A phenylalanine sits in a loop of proteasome assembly chaperone 4 from Triatominae, beside a set of strands rich in aromatic residues, leucines and methionines. Together they form the site for a 67-residue minibinder, which meets the target mainly through four strands of its own.

Target sequence: MGSPINNCINSSSYTLEYCDSSFKTHEFAGTVFDTQVNFKVLKMDNSIFIWIGLFSKEIFGDLCLAMSTRFQSTPISTQFFGEFTDIVSPTLAKKLAKRLGKQVFLSCNITDNIMLPEVEKLLCEEINKNPHYF

Starting binder sequence: SDDDKLKSRTFEFPYGGITIYVNIYQYRGITIVDIYDVDDDTGDILDETIYIFDKNGNDLDKIEIPR

In silico complex, binder last:
């Protein structure tokens, strides 16, 4: 406990221990109708953040939370903002929460409804192929 | 001991002359999602919203930071 870093950590009433980033991240992509779709995944403690968007338009215009509960077989969801995927984001987030058994923060920025079934397929295939990132 | 440490990650979403920064923090099951937009030309923060969630996913608070 003699280093300046240790002293800084221990010098406050509400000292936080700092560590390297412990969040595992995973990025992957697929093609839907000749358009590249990108996926960003952040694995957290008992929760997961998933961003979905077009390679050519990396925006953050939507956020939804879904979770399984002990009292219901069907997950619940809440849309926090976003106009483009009002029905789709909560639906996909619930499916993911049920599939993964954890709280899911979903930002789906795909506004073309024709693309969405294939986007979901790509995501589910990646979950099957590389489950430890989820 | 991992539950007692602040964990974080930042994502950047550049598009249209604006970069949206999404900072995700987690401490003792509390999740904070801090979202702010930056004008790429001026460096000014244009908007910032903070969402706070408990370990059960309940929405604890929403904070909008005035510019």
């Amino acid at each position: 406990m003699g280093s300046p870093i240790n002293n800084c950590i221990n010098s406050s009433s509400y000292t936080l221990e700092y560590c390297d980033s412990s969040f595992k991240t995973h990025e992957f992509a697929g093609t839907v109708f000749d358009t590249q779709v990108n996926f960003k995944v952040l694995k957290m403690d008992n929760s997961i953040f998933i961003w979905i968007g077009l390679f050519s338009k990396e925006i953050f215009g939507d956020l939804c939370l879904a979770m399984s509960t002990r009292f219901q077989s069907t997950p619940i969801s809440t849309q926090f903002f976003g106009e483009f995927t009002d029905i789709v984001s909560p639906t996909l987030a619930k499916k993911l929460a049920k599939r993964l058994g954890k709280q899911v923060f979903l930002s789906c920025n795909i506004t073309d409804n024709i693309m969405l079934p294939e986007v979901e397929k790509l995501l589910c295939e990646e979950i099957n192929k590389n489950p430890h990132y989820f | 001991s991992d539950d007692d440490k602040l964990k974080s990650r930042t994502f950047e979403f550049p598009y249209g002359g604006i970069t949206i920064y999404v900072n995700i923090y987690q401490y003792r099951g509390i999740t904070i999602v801090d979202i702010y937009d930056v004008d790429d030309d001026t460096g000014d923060i244009l908007d910032e919203t903070i969402y706070i969630f408990d370990k059960n996913g309940n929405d604890l608070d929403k904070i909008e930071i005035p510019r």

All structures and binding changes here are computed, reflecting how a model judges each variant's interface rather than any measurement. Each candidate is compared with the parent sequence, meaning the best design up to that point.

The first candidate is F13K, in the binder's first strand, where Phe13 rests against the target's Lys40, Trp51, Ile59 and that loop phenylalanine, Phe60. The substitution is predicted to be strongly deleterious. The model can no longer place the binder reliably, probably because a flexible, charged lysine cannot stand in for a ring among these largely nonpolar neighbors.

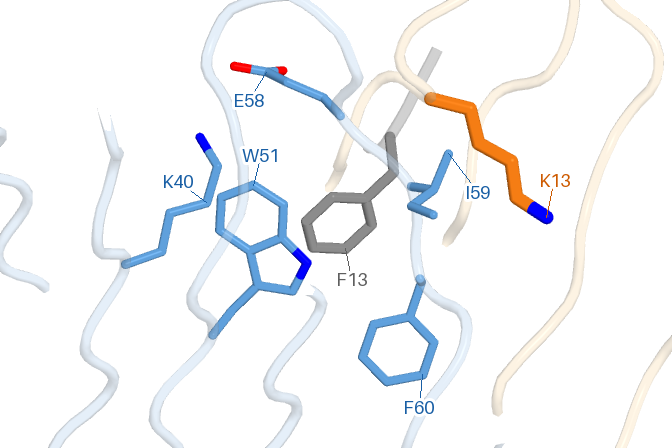
F13K, laid onto the parent's pose, with the old side chain in gray, the new one in orange, and target residues Lys40, Trp51, Ile59 and Phe60 in blue. In every panel, a dashed line is a polar contact in that particular model; the text counts only contacts that most of the models share.

T31W changes a threonine in the binder's third strand that touches the target's Phe105. The modelled interaction gets much weaker. No trustworthy arrangement of the complex emerges, and a reasonable inference is that tryptophan needs more room than this position offers.

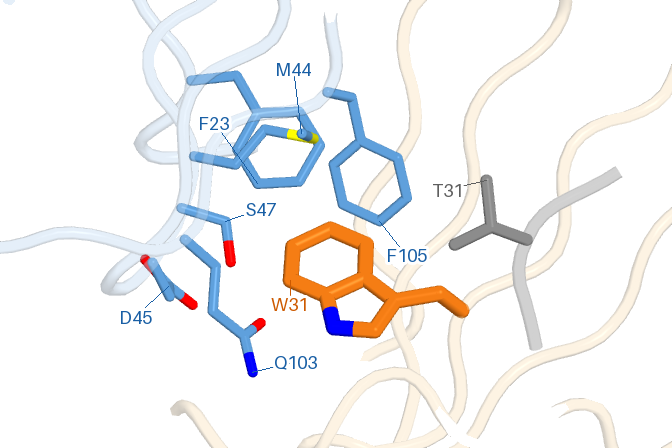
T31W with target residues Phe23, Met44, Asp45, Ser47, Gln103 and Phe105.

Further along that strand, I35V shortens an isoleucine lying against the target's Phe60 and Phe81. This is predicted to be neutral, and the parent sequence stays. Valine keeps the contact with Phe60 but loses Phe81, suggesting that a branched hydrophobic side chain on Phe60 does most of the job.

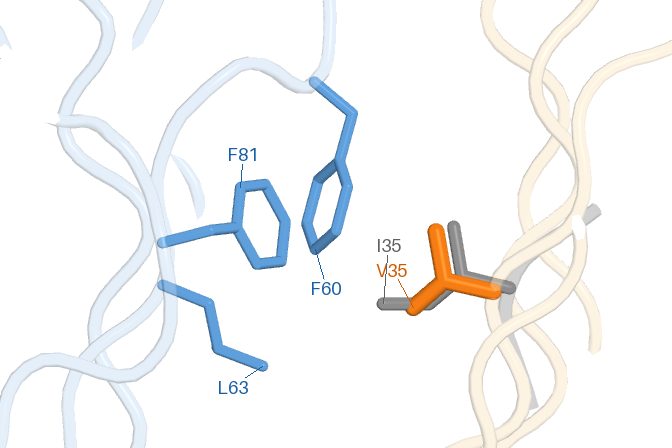
I35V beside the target's Phe60, Leu63 and Phe81.

R9A trims a first-strand arginine that leans on the target's Thr25 and Leu42. The candidate is predicted to bind more tightly and becomes the parent sequence. Alanine still touches Leu42, though no longer Thr25. The arginine had no salt bridge to the target, so removing it may spare the cost of holding an unpaired charge next to a nonpolar surface.

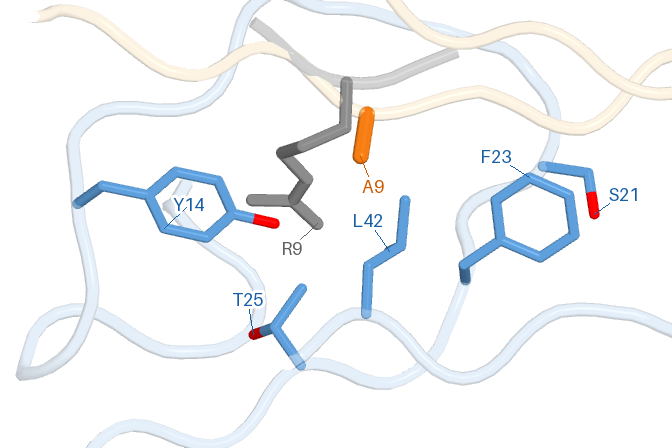
R9A with the target's Tyr14, Ser21, Phe23, Thr25 and Leu42.

I35H puts histidine in place of the binder isoleucine that meets the target's Phe60 and Phe81. Predicted binding is far weaker, and the model finds no dependable placement. Since valine is tolerated here, the likely trouble is histidine's polarity and flat shape, which would suit this greasy patch less than a branched hydrocarbon does.

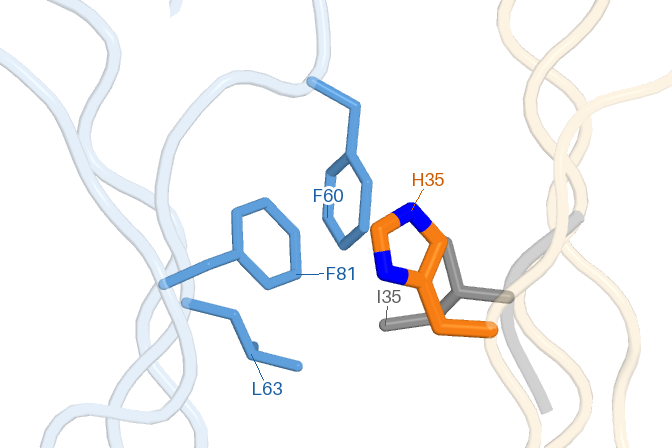
I35H and target residues Phe60, Leu63 and Phe81.

In the binder's second strand, V22A shrinks a valine that sits on the target's Phe60. The modelled interaction gets weaker. Alanine still reaches Phe60, but presumably covers less of the ring. It is also less inclined than valine to form a strand, which may add to the cost.

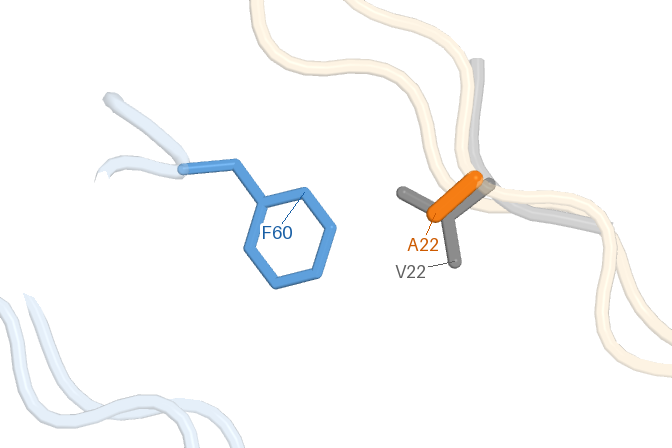
V22A next to the target's Phe60.

G57Q adds a side chain to a binder loop, where glycine only grazes the target's Leu65, Met67 and Gln103. Predicted binding is essentially unchanged, and the substitution is not kept. The glutamine finds no lasting partner, while contact with the target's Phe80 passes from the binder's Asp59 to its Leu60. The loop seems to adjust without net gain.

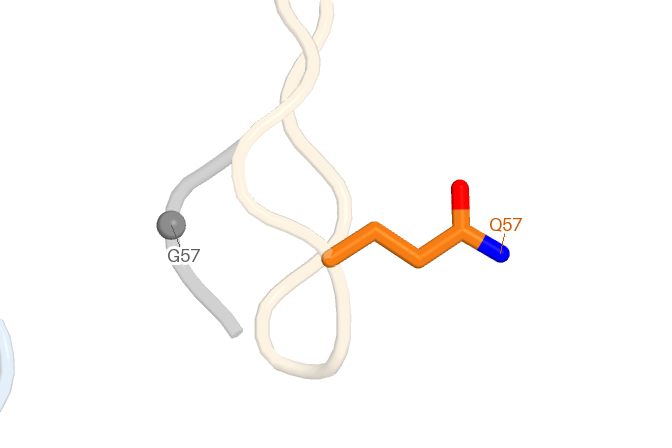
G57Q, with the parent binder laid onto the new pose and no target residue near enough to draw.

Y15L replaces a first-strand tyrosine that lies along Lys57 and Ile59 in a target loop. It is predicted to be deleterious. Leucine holds on to Ile59 but not Lys57, and the binder's Phe13 also loses its contact with Ile59. The broad tyrosine ring may both cover the hydrocarbon stem of the lysine and help seat the loop against Phe13.

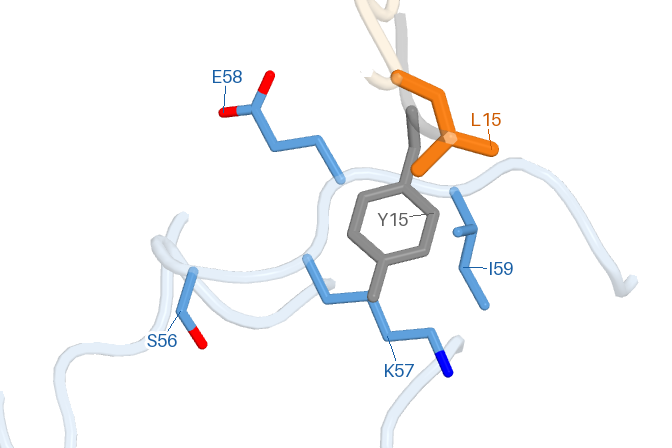
Y15L alongside the target's Ser56, Lys57, Glu58 and Ile59.

V33I lengthens a third-strand valine that only just reaches the target's Leu63 and Phe105. The modelled interaction gets stronger, so the parent sequence now carries R9A+V33I. Isoleucine makes a firm contact with Phe105. Its extra carbon probably fills a small gap while preserving the branched shape that strands favor.

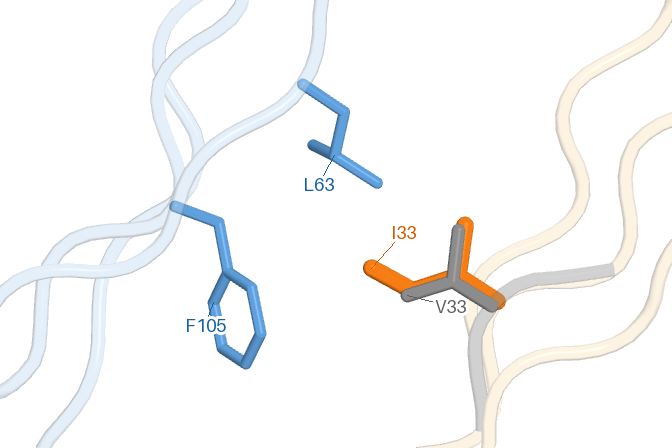
V33I with the target's Leu63 and Phe105.

T31Y swaps the binder threonine on the target's Phe105 for tyrosine. This candidate is predicted to bind more weakly. The tyrosine leaves Phe105 to lie against the target's Met44 and Ser47, forming hydrogen bonds with Ser47 and the backbone of Asp45. Meanwhile the binder's Gln26 loses its own hydrogen bond to Ser47. As with tryptophan, a large ring appears not to fit where threonine does, and its new contacts come at the expense of existing ones.

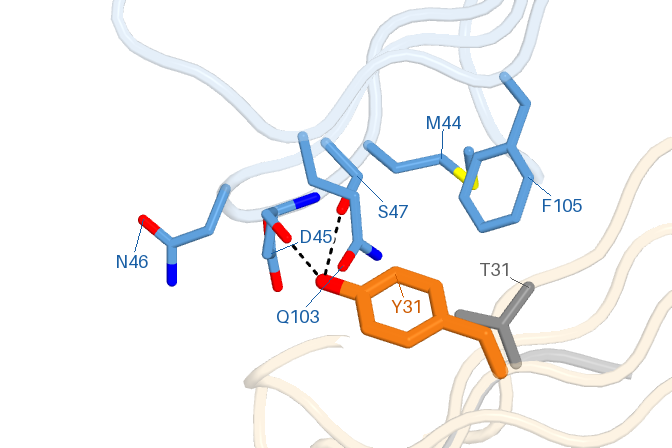
T31Y among target residues Met44, Asp45, Ser47, Gln103 and Phe105.

Y15N puts a small polar residue where the binder's tyrosine meets the target's Lys57 and Ile59. The modelled interaction weakens. Asparagine merely brushes the target's Glu58 and Ile59, and the binder's Phe13 again parts from Ile59. With both a nonpolar and a polar replacement falling short, the reach and flat face of tyrosine look like the useful features.

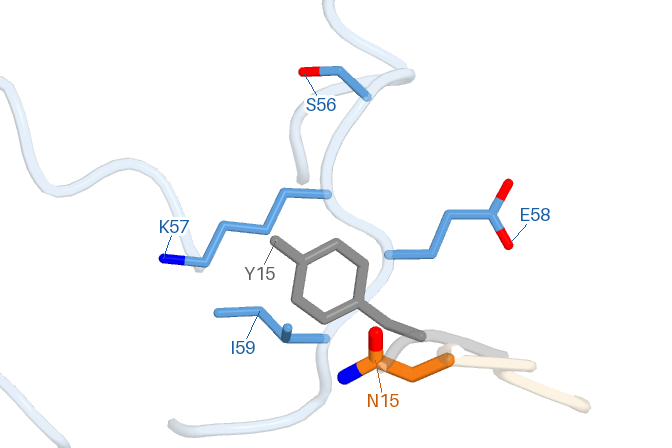
Y15N beside target residues Ser56, Lys57, Glu58 and Ile59.

S8A removes a hydroxyl from the binder's first strand. In the parent sequence, Ser8 forms a hydrogen bond with the target's Asp20 and pairs backbone to backbone with its Ser21 and Phe23. The substitution is predicted to be neutral and is not carried forward. Alanine has only glancing contact with the target's Cys19 and Phe23, and the binder's Phe11 slips off the target's Thr25. A new hydrogen bond from the binder's Lys7 to the target's Ser22 may offset these losses.

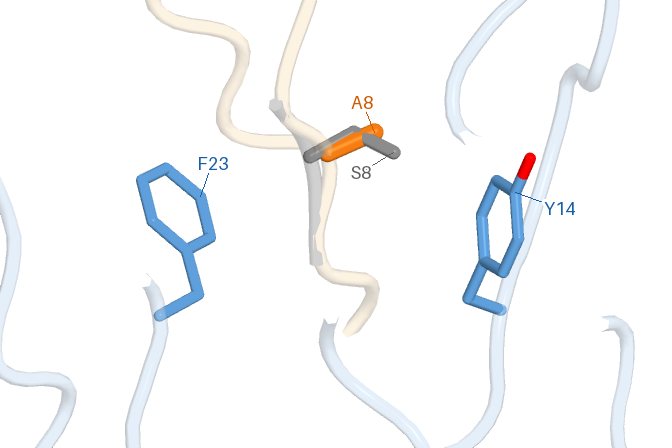
S8A near the target's Tyr14 and Phe23, with the parent binder laid onto the new pose.

F11Q exchanges a first-strand phenylalanine that nestles among the target's Thr25, Lys40, Leu42 and Phe49. The candidate is predicted to bind far more weakly, and its position on the target becomes uncertain. A polar amide probably cannot replace the broad nonpolar surface that the ring offers Leu42 and Phe49.

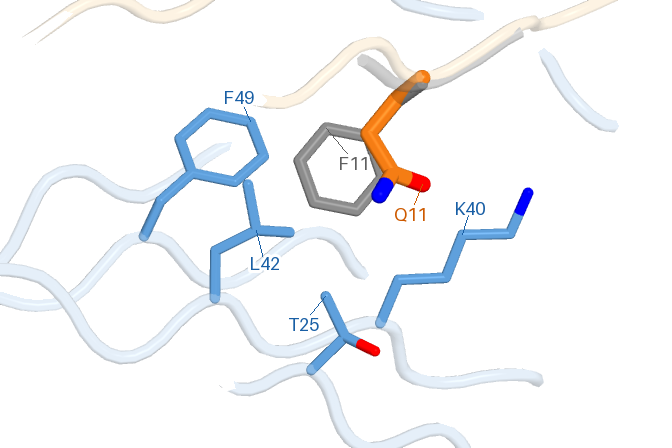
F11Q with the target's Thr25, Lys40, Leu42 and Phe49.

D59L alters an aspartate in a binder loop that rests on the target's Phe80. It is predicted to be beneficial, making R9A+V33I+D59L the parent sequence. Leucine touches the same Phe80, while the binder's Phe11 loses contact with the target's Thr25. The gain likely comes from better-matched chemistry: a carboxylate gives up favorable contact with water to sit against a ring, whereas leucine benefits from being covered.

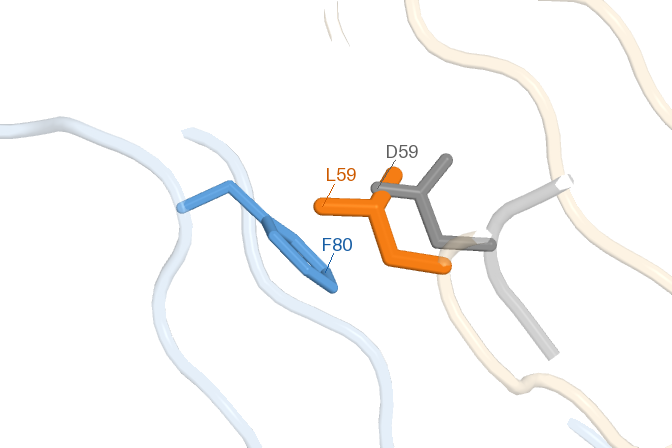
D59L next to the target's Phe80.

V22M gives a longer side chain to the second-strand position where valine contacts the target's Phe60. The modelled interaction becomes much weaker. Methionine reaches the target's Phe49 as well as Phe60, but the binder's Phe13 loses the target's Glu58 and Ile59, and the binder's Gln26 no longer nestles against the target's Asp45. Extra bulk in the middle may pry the surrounding contacts apart. Taken with the alanine result, this suggests a narrow size window around valine.

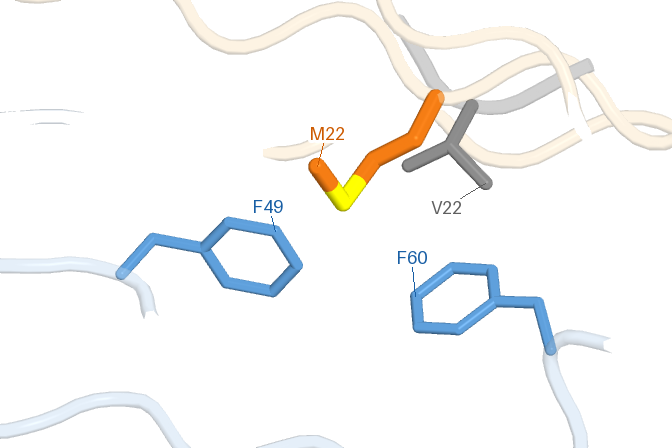
V22M with target residues Phe49 and Phe60.

K5E reverses the charge of a loop lysine near the binder's N-terminus that has no persistent contact with the target. The modelled interaction stays about the same, and the parent sequence is retained. Glutamate finds no regular partner either, which is probably why the sign of the charge matters little.

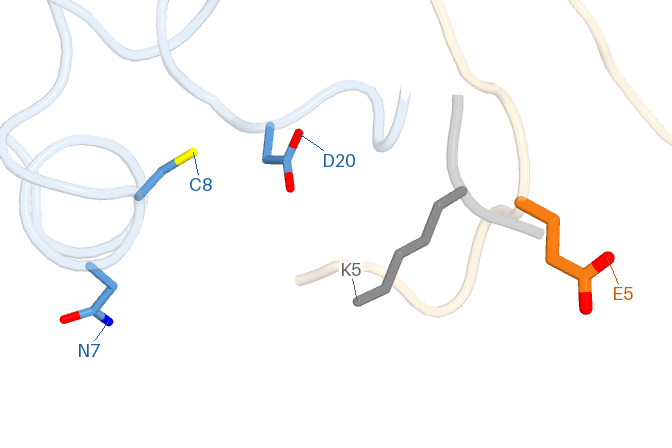
K5E with the target's Asn7, Cys8 and Asp20.

L6H changes the neighboring binder leucine, which in the parent sequence lies against the target's Ile9. The substitution is predicted to be deleterious. Histidine only skims the target's Thr15 and Ser21, and the binder's Gln26 loses its close fit against the target's Asp45. Giving up a small hydrophobic contact at the rim of the interface is a plausible cause.

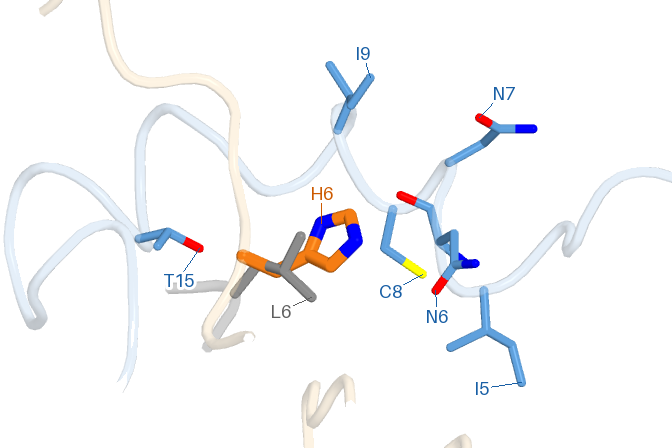
L6H near the target's Ile5, Asn7, Ile9 and Thr15, with the parent binder laid onto the new pose.

The best design of the series is R9A+V33I+D59L. It is predicted to bind far more tightly than the starting binder, and its interface is modelled with confidence.

Final binder sequence: SDDDKLKSATFEFPYGGITIYVNIYQYRGITIIDIYDVDDDTGDILDETIYIFDKNGNLLDKIEIPR

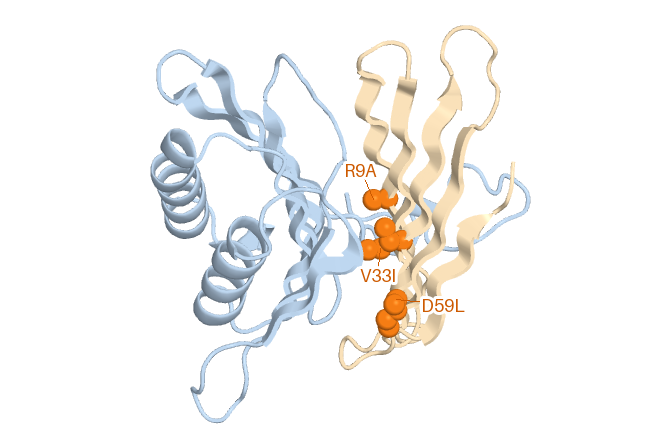
The whole final complex, with the target in pale blue, the binder in pale orange and the side chains of R9A+V33I+D59L as orange spheres.

For this target, the predictions favor a sheet with a closely fitted hydrophobic face. The binder's first strand supplies the rings: Phe11 on the target's Lys40, Leu42 and Phe49, Phe13 by the target's Trp51 and Phe60, and Tyr15 along the target's Lys57 and Ile59. The middle strands do best with branched side chains of the appropriate size, namely valine at binder position 22 and isoleucine or valine at 35 against the target's Phe60, and threonine at 31 and isoleucine at 33 against its Phe105. Toward the edges, the model prefers alanine at binder position 9 and leucines at 6 and 59.

The binder's Ile20, Ile24, Tyr51 and Phe53 extend the nonpolar face, its Lys7 forms a salt bridge with the target's Asp45, and its Gln26 makes hydrogen bonds nearby, though no candidate tests these positions. The substitutions tried at binder positions 5, 8 and 57 make little predicted difference. What the predictions disfavor is a polar or charged replacement at 6, 11, 13 or 35, the loss of the ring at 15, a bulky aromatic at 31, and either shrinking or lengthening the valine at 22.